The starting design was a nanobody of 119 residues, modelled against a largely helical surface of a STAS/SEC14 domain-containing protein from Nostoc. All structures and outcomes described here were computed rather than measured, and real binding may differ.

Target sequence: MVNIIDNLEQSYCVIQIGEEVTEQDTQNYLARFTHLINHQERIGFAFQYLGGKPRKSKAGEKMEGEWLRVHKKELEKYCLGIAMVTSPSIESLLKRIILKGAGKRLFGCDCELFYSLDKAEEWFKTRSQSR

Starting nanobody: QVQLVESGGGLVQAGGSLRLSCTASGRTDSLSAMAWFRQAPGKEREFLATVFLESDDTYYMDSVKGRFTISRDKGKNTVYLQMDSLKPEDTAVYYCTAVNTDRNLEFYWGQGTQVTVSS

Here is the predicted structure of the unmutated complex.
């Protein structure tokens, strides 16, 4: 399950990811992602993981990778940032460090890990004001 | 898949030094970082230090900064943890990890190596 919540007046979109992500779920959210970066000049994206690591097909993971390869320059130009929103774990501090250190190289834009959606919203607000 | 093999653990007296190593094998081309964690008796596993594989930049937790040094051999997919000025509080199982960018920062773990620091 993938659910998309638009907060376009606040310049961000939330992508809620459940325990299972189908190929159709992946196609649908990538189509929305493409639509938003083509029609919004400065938009952030928060990936909220509701149940830990999702089960995805290999085909779905390939679609995500190919989408990123094709749209990386657009993310670089138009994306305020990418937020990963997850629960605290023994791994989450290292994930945060990696996203800060390598995220821009991986995704074209700044990346950050948060433990709550409210913190991700604060981050997007700050970035939209300091452009 | 990625396999990790740690070595270099053992018994050492306080104030002494040890060097741990960890070699990654398998599908290593998408790894973004390698790191060291430890788990002391009765405590939760904790992160210590990491090296980014593309930039060779390093990061240390304050508890080990200045005493521990992480490094790598670019040609061998091997990372090291040089541990100096060891204290009895450093007694733990030390774990190597590798992080894969292709799977939403998926972690791979070694089986661990015991370090025991006697007073």
């Amino acid at each position: 399950m993938v659910n998309i919540i638009d907060n376009l007046e606040q310049s961000y979109c939330v992508i809620q990811i459940g325990e299972e992500v189908t190929e159709q779920d992946t196609q649908n959210y990538l189509a929305r992602f493409t639509h938003l970066i083509n029609h919004q000049e400065r938009i952030g994206f928060a990936f909220q993981y509701l149940g830990g690591k999702p089960r995805k097909s290999k085909a779905g993971e390939k679609m995500e990778g190919e989408w990123l390869r094709v749209h990386k320059k657009e993310l670089e130009k138009y994306c305020l940032g990418i937020a990963m929103v997850t629960s605290p774990s023994i791994e989450s501090l290292l994930k945060r460090i990696i996203l800060k250190g390598a995220g821009k190289r991986l995704f074209g834009c700044d990346c950050e890990l948060f433990y709550s959606l409210d913190k991700a919203e604060e981050w997007f607000k700050t970035r939209s004001q300091s452009r | 898949q990625v396999q990790l093999v740690e070595s270099g653990g053992g018994l050492v007296q306080a104030g002494g030094s040890l060097r741990l190593s960890c070699t990654a094998s398998g599908r290593t081309d998408s790894l973004s970082a390698m790191a060291w964690f430890r788990q002391a008796p009765g405590k939760e596993r904790e992160f210590l230090a990491t090296v980014f594989l593309e930039s060779d930049d390093t990061y240390y937790m304050d508890s080990v900064k200045g005493r521990f040094t992480i490094s790598r051999d670019k040609g061998k997919n091997t990372v090291y943890l040089q541990m100096d000025s060891l204290k009895p509080e450093d007694t733990a199982v030390y774990y190597c990890t590798a992080v894969n960018t292709d799977r939403n920062l998926e972690f791979y773990w070694g089986q661990g190596t015991q370090v025991t620091v006697s007073s």

With each chain numbered sequentially, the site centred on the target's hydrophobic Leu94, Ile97 and Ile98. The nanobody covered them with framework residues Phe37 and Phe47 and with side chains from all three binding loops, CDR1 to CDR3. At the rim, its Glu54, Arg103 and Glu106 formed salt bridges with target Arg105, Glu61 and Lys53, respectively. Each step mutated the best nanobody so far, called the working design.

Following Tyr59Lys and Leu105Ile, the first step, the binder was predicted to hold the target far less tightly. Tyr59 had rested against target Ile97, and Leu105 against target Lys95 and Leu99. The variant could not be placed reliably, so its contacts were unknown, but a charge beside a hydrophobic residue or an altered branching pattern could each have spoiled the fit.

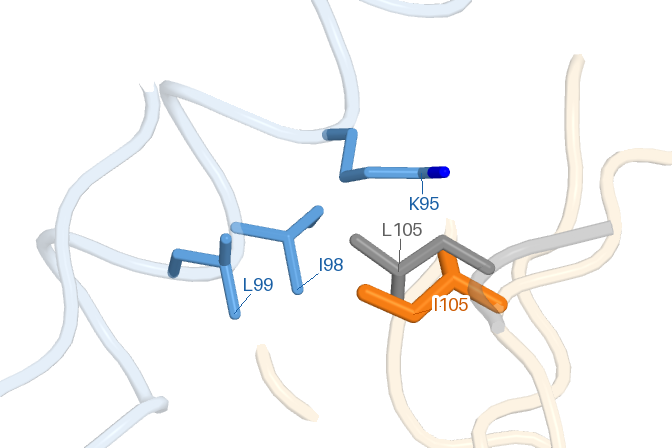
Leu105Ile is shown with the old side chain gray, the new one orange, and target Lys95, Ile98 and Leu99 blue. Dashes in these pictures mark polar contacts in a single prediction; a bond that most other predictions lack is treated as absent in the text.

Against the working design, Val99Gly with Arg103Asp likely lost heavily on binding, and no dependable complex emerged. Glycine removed the side chain that had met target Ile98, while aspartate put a negative charge where arginine had paired with target Glu61. Lost packing and repulsion may both have contributed.

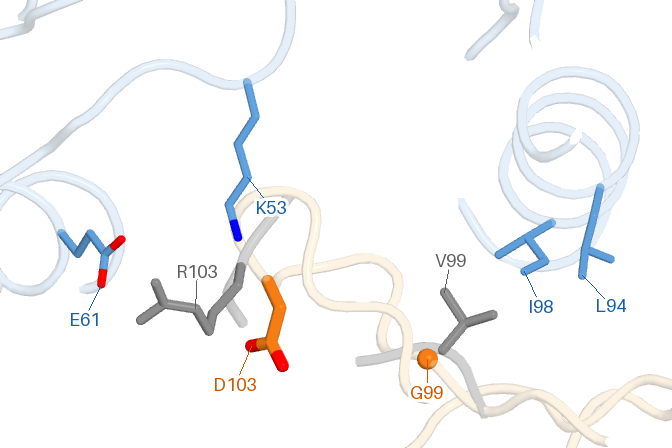
Arg103Asp and Val99Gly are laid onto the earlier pose, near target Glu61 and Ile98.

With Ser32Leu, Thr50Gln, Thr97Arg and Leu105Lys, predicted binding appeared greatly diminished. Binder Thr50 had lain against target Leu94, which Thr97 just grazed. The new arrangement was uncertain, but longer polar or charged side chains there and at binder position 105 plausibly suited the hydrophobic surroundings poorly.

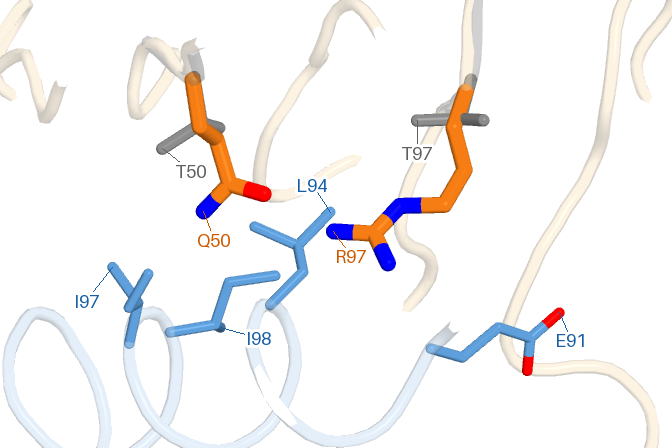
Thr50Gln and Thr97Arg are superimposed on the earlier pose, with target Glu91, Leu94, Ile97 and Ile98.

Introduced next, Phe52Thr and Tyr59Ile produced a large loss in computed binding and left the pose unresolved. Both CDR2 rings had covered target Ile97, and Phe52 had also reached target Ile98 and Gly101. Shorter, beta-branched replacements may have been unable to span that surface.

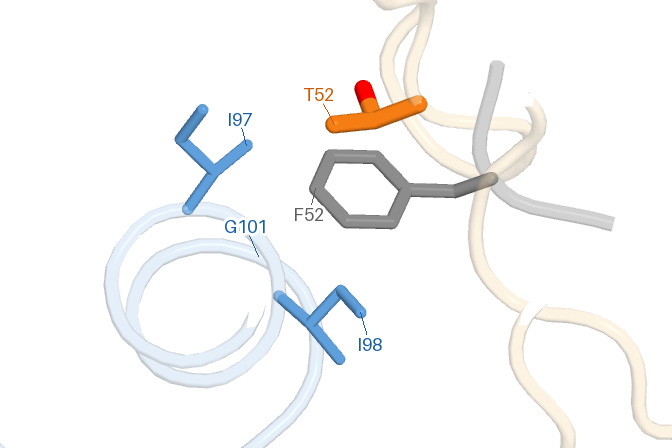
Phe52Thr is shown beside target Ile97, Ile98 and Gly101.

After Phe52Leu and Asp102Ser, the nanobody was expected to bind more tightly, and it became the working design. Leu52 gave up target Ile97 but kept Ile98 and Gly101, while binder position 102 made no lasting contact before or after. Elsewhere, binder Ala35 and Glu44 gained target Leu94 and Ile90, respectively, although Trp109 lost its hold on target Glu91. A smaller hydrophobic side chain may have let the binder settle differently, but the removal of a negative charge could also have mattered.

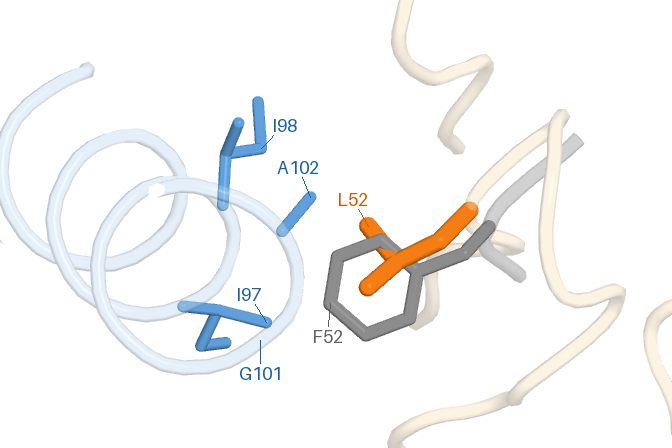
Phe52Leu is shown with target Ile97, Ile98, Gly101 and Ala102.

Compared with this new working design, Ala33Ile, Leu52Trp, Tyr59Phe and Arg103Lys together fell far behind in predicted binding, with no trustworthy placement. Binder Ala33 and Leu52 had both adjoined target Ile98, so enlarging them may have crowded the helix. The milder mutations removed the hydroxyl from the ring beside target Ile97 and shortened the partner of target Glu61.

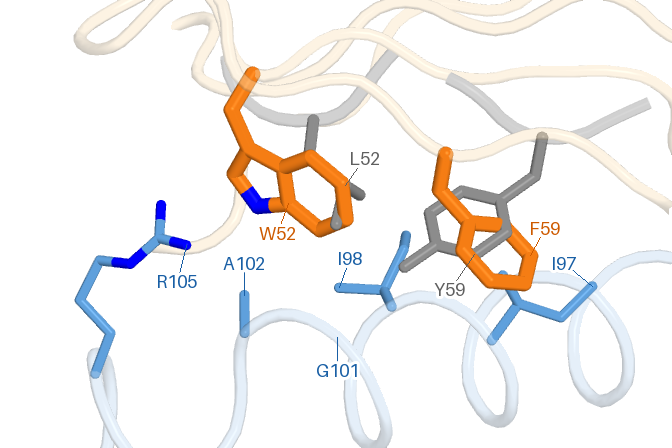
Leu52Trp and Tyr59Phe are drawn near target Ile97, Ile98, Gly101 and Arg105.

In the presence of Leu52Tyr and Glu54Arg, modelled binding appeared much weaker, and the geometry became uncertain. Glu54 had lain against target Arg105, so arginine would have brought like charges together. Tyrosine also added bulk and a hydroxyl where leucine had fitted against target Ile98 and Gly101.

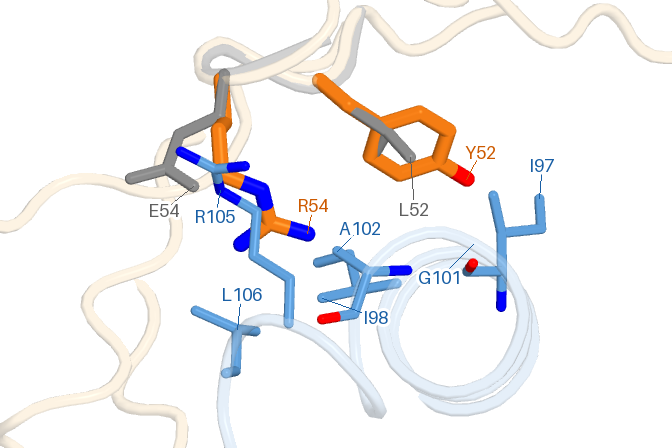
Leu52Tyr and Glu54Arg are laid onto the earlier pose, beside target Ile98, Gly101 and Arg105.

The step combining Ala35Val and Tyr59Val brought a steep loss in predicted binding. Ala35 had touched target Leu94, and Tyr59 target Ile97. Valine may have been too large for the first site and too short for the second, though there was no reliable structure to confirm this.

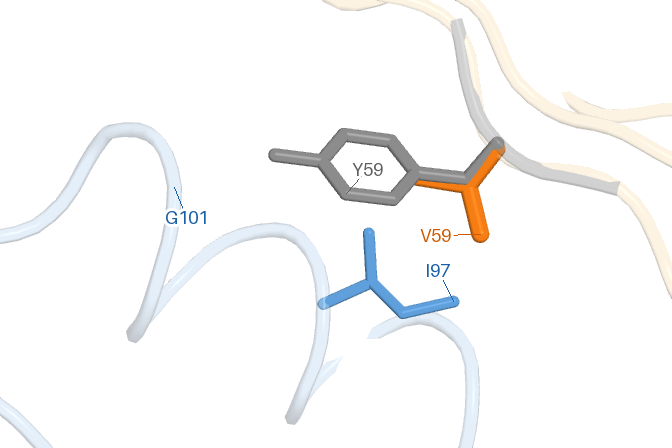
Tyr59Val is placed on the earlier pose, near target Ile97 and Gly101.

Following Ser32Val, Glu54Gly, Thr101Ile and Phe107Pro, the binder was predicted to grip more tightly, and all four were carried forward. Val32 made firm contact with target Leu106, which serine had only brushed, and Ile101 extended threonine's contact with that leucine to the target's Phe107. Gly54 nearly let go of target Arg105, and Pro107 kept target Glu91 while releasing Leu94 and Lys95. Binder Asn104 also came against target Tyr49. Better hydrophobic coverage around target Leu106 may have outweighed the contacts surrendered.

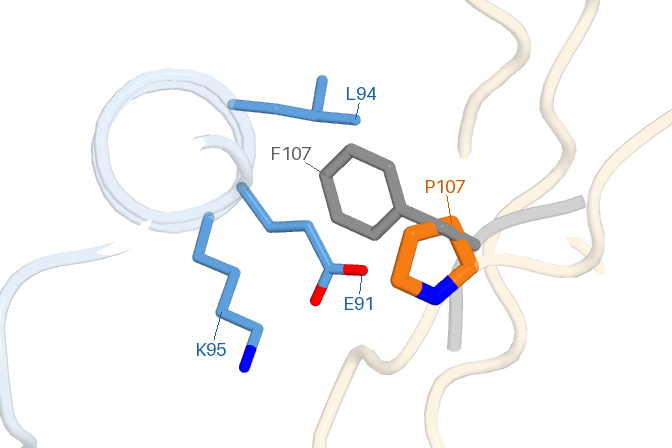
The binder's Phe107Pro is shown with target Glu91, Leu94 and Lys95.

Against that working design, Ile101Leu, Asn104Pro, Leu105Phe and Pro107Arg lost by a wide margin on computed binding. Leu101 added target Ile98 and Leu99, and Arg107 formed a salt bridge with target Glu91. However, Pro104 lacked asparagine's hydrogen bond to target Tyr49, and Phe105 left the helix for the region of target Tyr49, Lys53 and Met84. This rearrangement of CDR3 perhaps cost more than the new contacts returned.

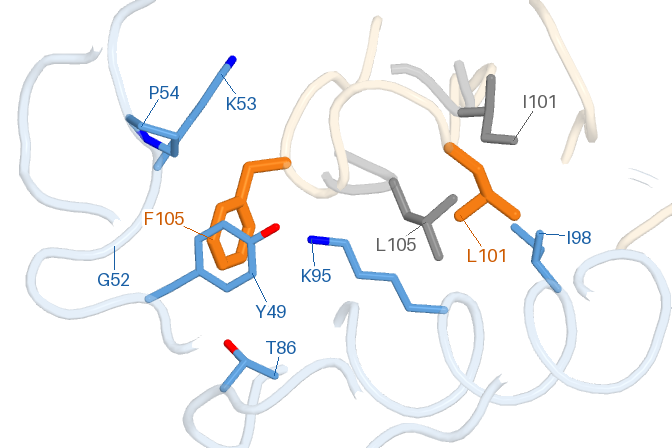
Leu105Phe and Ile101Leu are shown near target Tyr49, Lys53, Lys95 and Ile98, with the old binder laid onto the new pose.

With Val32Leu, Leu52Phe, Ser102Val and Pro107Gln, predicted binding appeared sharply reduced. Leu32 added target Ile98, Phe52 added target Ala102, and Gln107 hydrogen-bonded to the backbone of target Glu91, while Val102 found no steady partner. Binder Thr50 and Met61 lost target Ile97 and Leu93, respectively, but the contacts did not readily explain so large a decline.

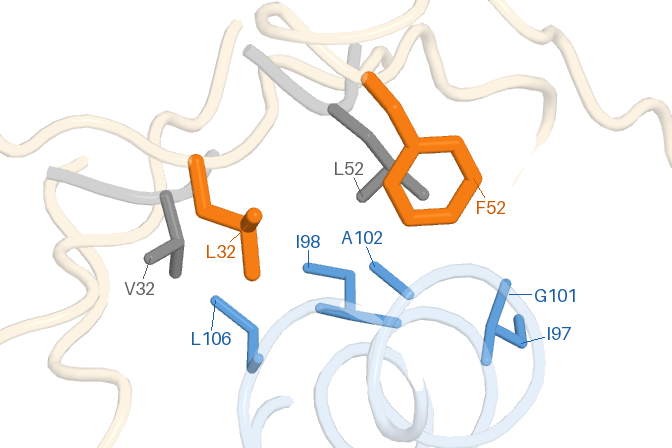
Leu52Phe and Val32Leu are drawn with target Ile98, Gly101, Ala102 and Leu106.

Introduced together, Thr50Phe, Leu52Asn, Tyr59Met and Asn104Leu caused a large drop in expected binding, and the complex could not be modelled with confidence. The CDR2 mutations altered the size or polarity of residues that had covered target Leu94, Ile97 and Ile98. The side chain of Leu104, meanwhile, could not hydrogen-bond to target Tyr49 as asparagine had.

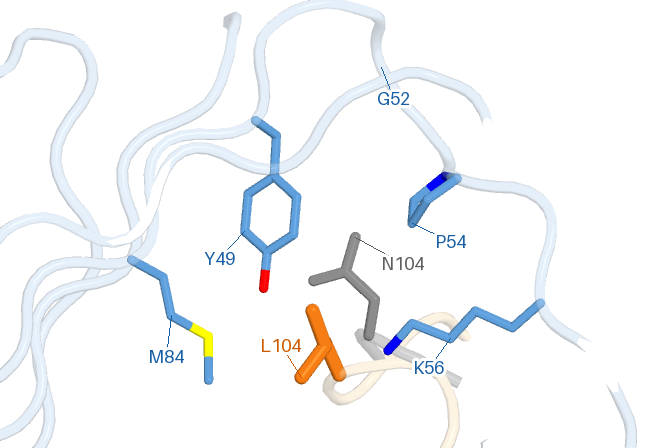
Asn104Leu is shown near target Tyr49, Pro54 and Met84.

After Val32Leu, Arg103Leu, Leu105Asp and Glu106Ser, the binder was predicted to hold less tightly. Leu32 and Leu103 both reached target Ile98. Asp105, however, exchanged leucine's hydrophobic contacts for a salt bridge with target Lys53, close to the like charge of target Glu61, and Ser106 forfeited salt bridges with target Lys53 and Lys95. The new pairing apparently failed to compensate.

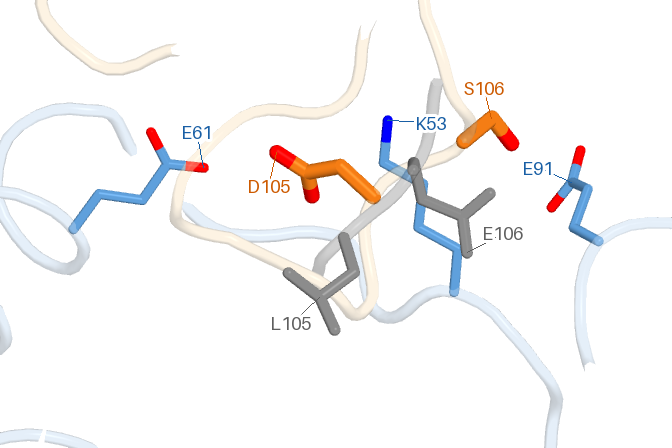
Leu105Asp and Glu106Ser are shown with target Lys53, Glu61 and Glu91, the old binder laid onto the new pose.

Set against the working design, Ser30Tyr, Ala33Ser, Arg103Thr and Asn104Gly won on predicted binding and were retained. Where serine had made no stable contact, Tyr30 lay across target Glu61, Lys62 and Gly65, and nearby binder Arg27 gained hydrogen bonds to the backbone of target Lys56 and Ser57. Ser33 stayed against target Ile98. Arg103 had by then only skimmed target Glu61, whereas Thr103 met target Lys53 and Pro54. Gly104 gave up the bond to target Tyr49, a loss that the broader interface may have offset.

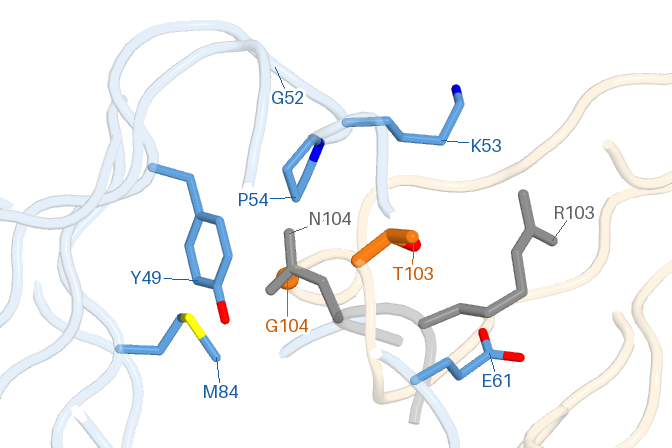
Asn104Gly and Arg103Thr are drawn beside target Tyr49, Lys53, Pro54 and Glu61.

In the presence of Asn100Ala, Ser102Leu, Thr103Ser and Pro107Phe, computed binding appeared diminished. Ser103 gained a hydrogen bond to target Glu61, and the restored phenylalanine recovered target Leu94 and Lys95. Yet the bonds from binder Asn100 and Ser102 to that glutamate disappeared, as did backbone hydrogen bonds involving target Lys53, Lys56 and Ser57. This polar network seemed to be worth more than the added packing.

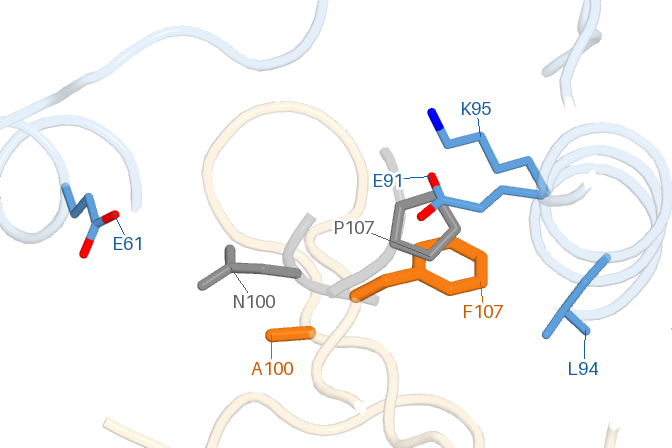
Pro107Phe and Asn100Ala are shown with target Glu61, Glu91, Leu94 and Lys95.

Introduced into the working design, Ser55Val, Thr103Glu, Pro107Gln and Tyr108Gly produced a severe loss in predicted binding, with no credible pose. Ser55 had scarcely reached target Arg105, but the other three residues had all engaged target Lys53. Replacing them at once may have loosened the hold on that loop and made CDR3 more flexible.

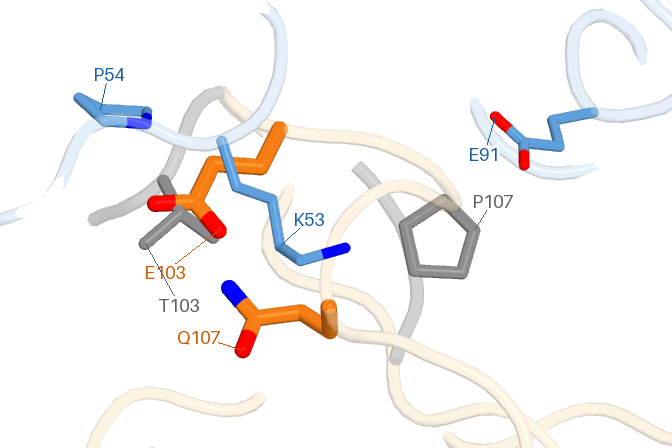
Thr103Glu and Pro107Gln are laid onto the earlier pose, near target Lys53, Pro54 and Glu91.

The best design overall thus carried Ser30Tyr, Ser32Val, Ala33Ser, Phe52Leu, Glu54Gly, Thr101Ile, Asp102Ser, Arg103Thr, Asn104Gly and Phe107Pro. It was predicted to bind far better than the starting nanobody, through a confidently modelled interface.

Final nanobody: QVQLVESGGGLVQAGGSLRLSCTASGRTDYLVSMAWFRQAPGKEREFLATVLLGSDDTYYMDSVKGRFTISRDKGKNTVYLQMDSLKPEDTAVYYCTAVNISTGLEPYWGQGTQVTVSS

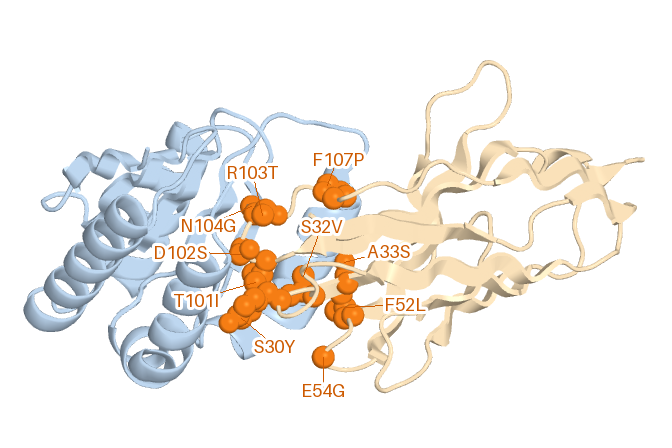
The final complex is shown with the target pale blue, the binder pale orange, and side chains that differ from the start as orange spheres.

The predictions favored a binder that covered target Leu94, Ile97 and Ile98 with aromatic Phe37, Phe47 and Tyr59, aliphatic Leu52 and Val99, and small residues at positions 33, 35 and 50. Beside this core, they favored Ile101 against target Leu106 and Phe107, and Leu105 against target Met84, Lys95 and Leu99. At the rim, they favored Tyr30 and the hydrogen bonds of Arg27, Asn100 and Ser102 around target Glu61 and the preceding loop. Thr103, Pro107 and Tyr108 held target Lys53, and acidic Glu106 paired with target Lys95.

Variants fared worse when they put bulk or charge into the core, brought like charges together, stripped the rim's hydrogen-bond network, or replaced binder Tyr59 or Leu105. Because the mutations always came in groups, these preferences remained inferences about individual positions.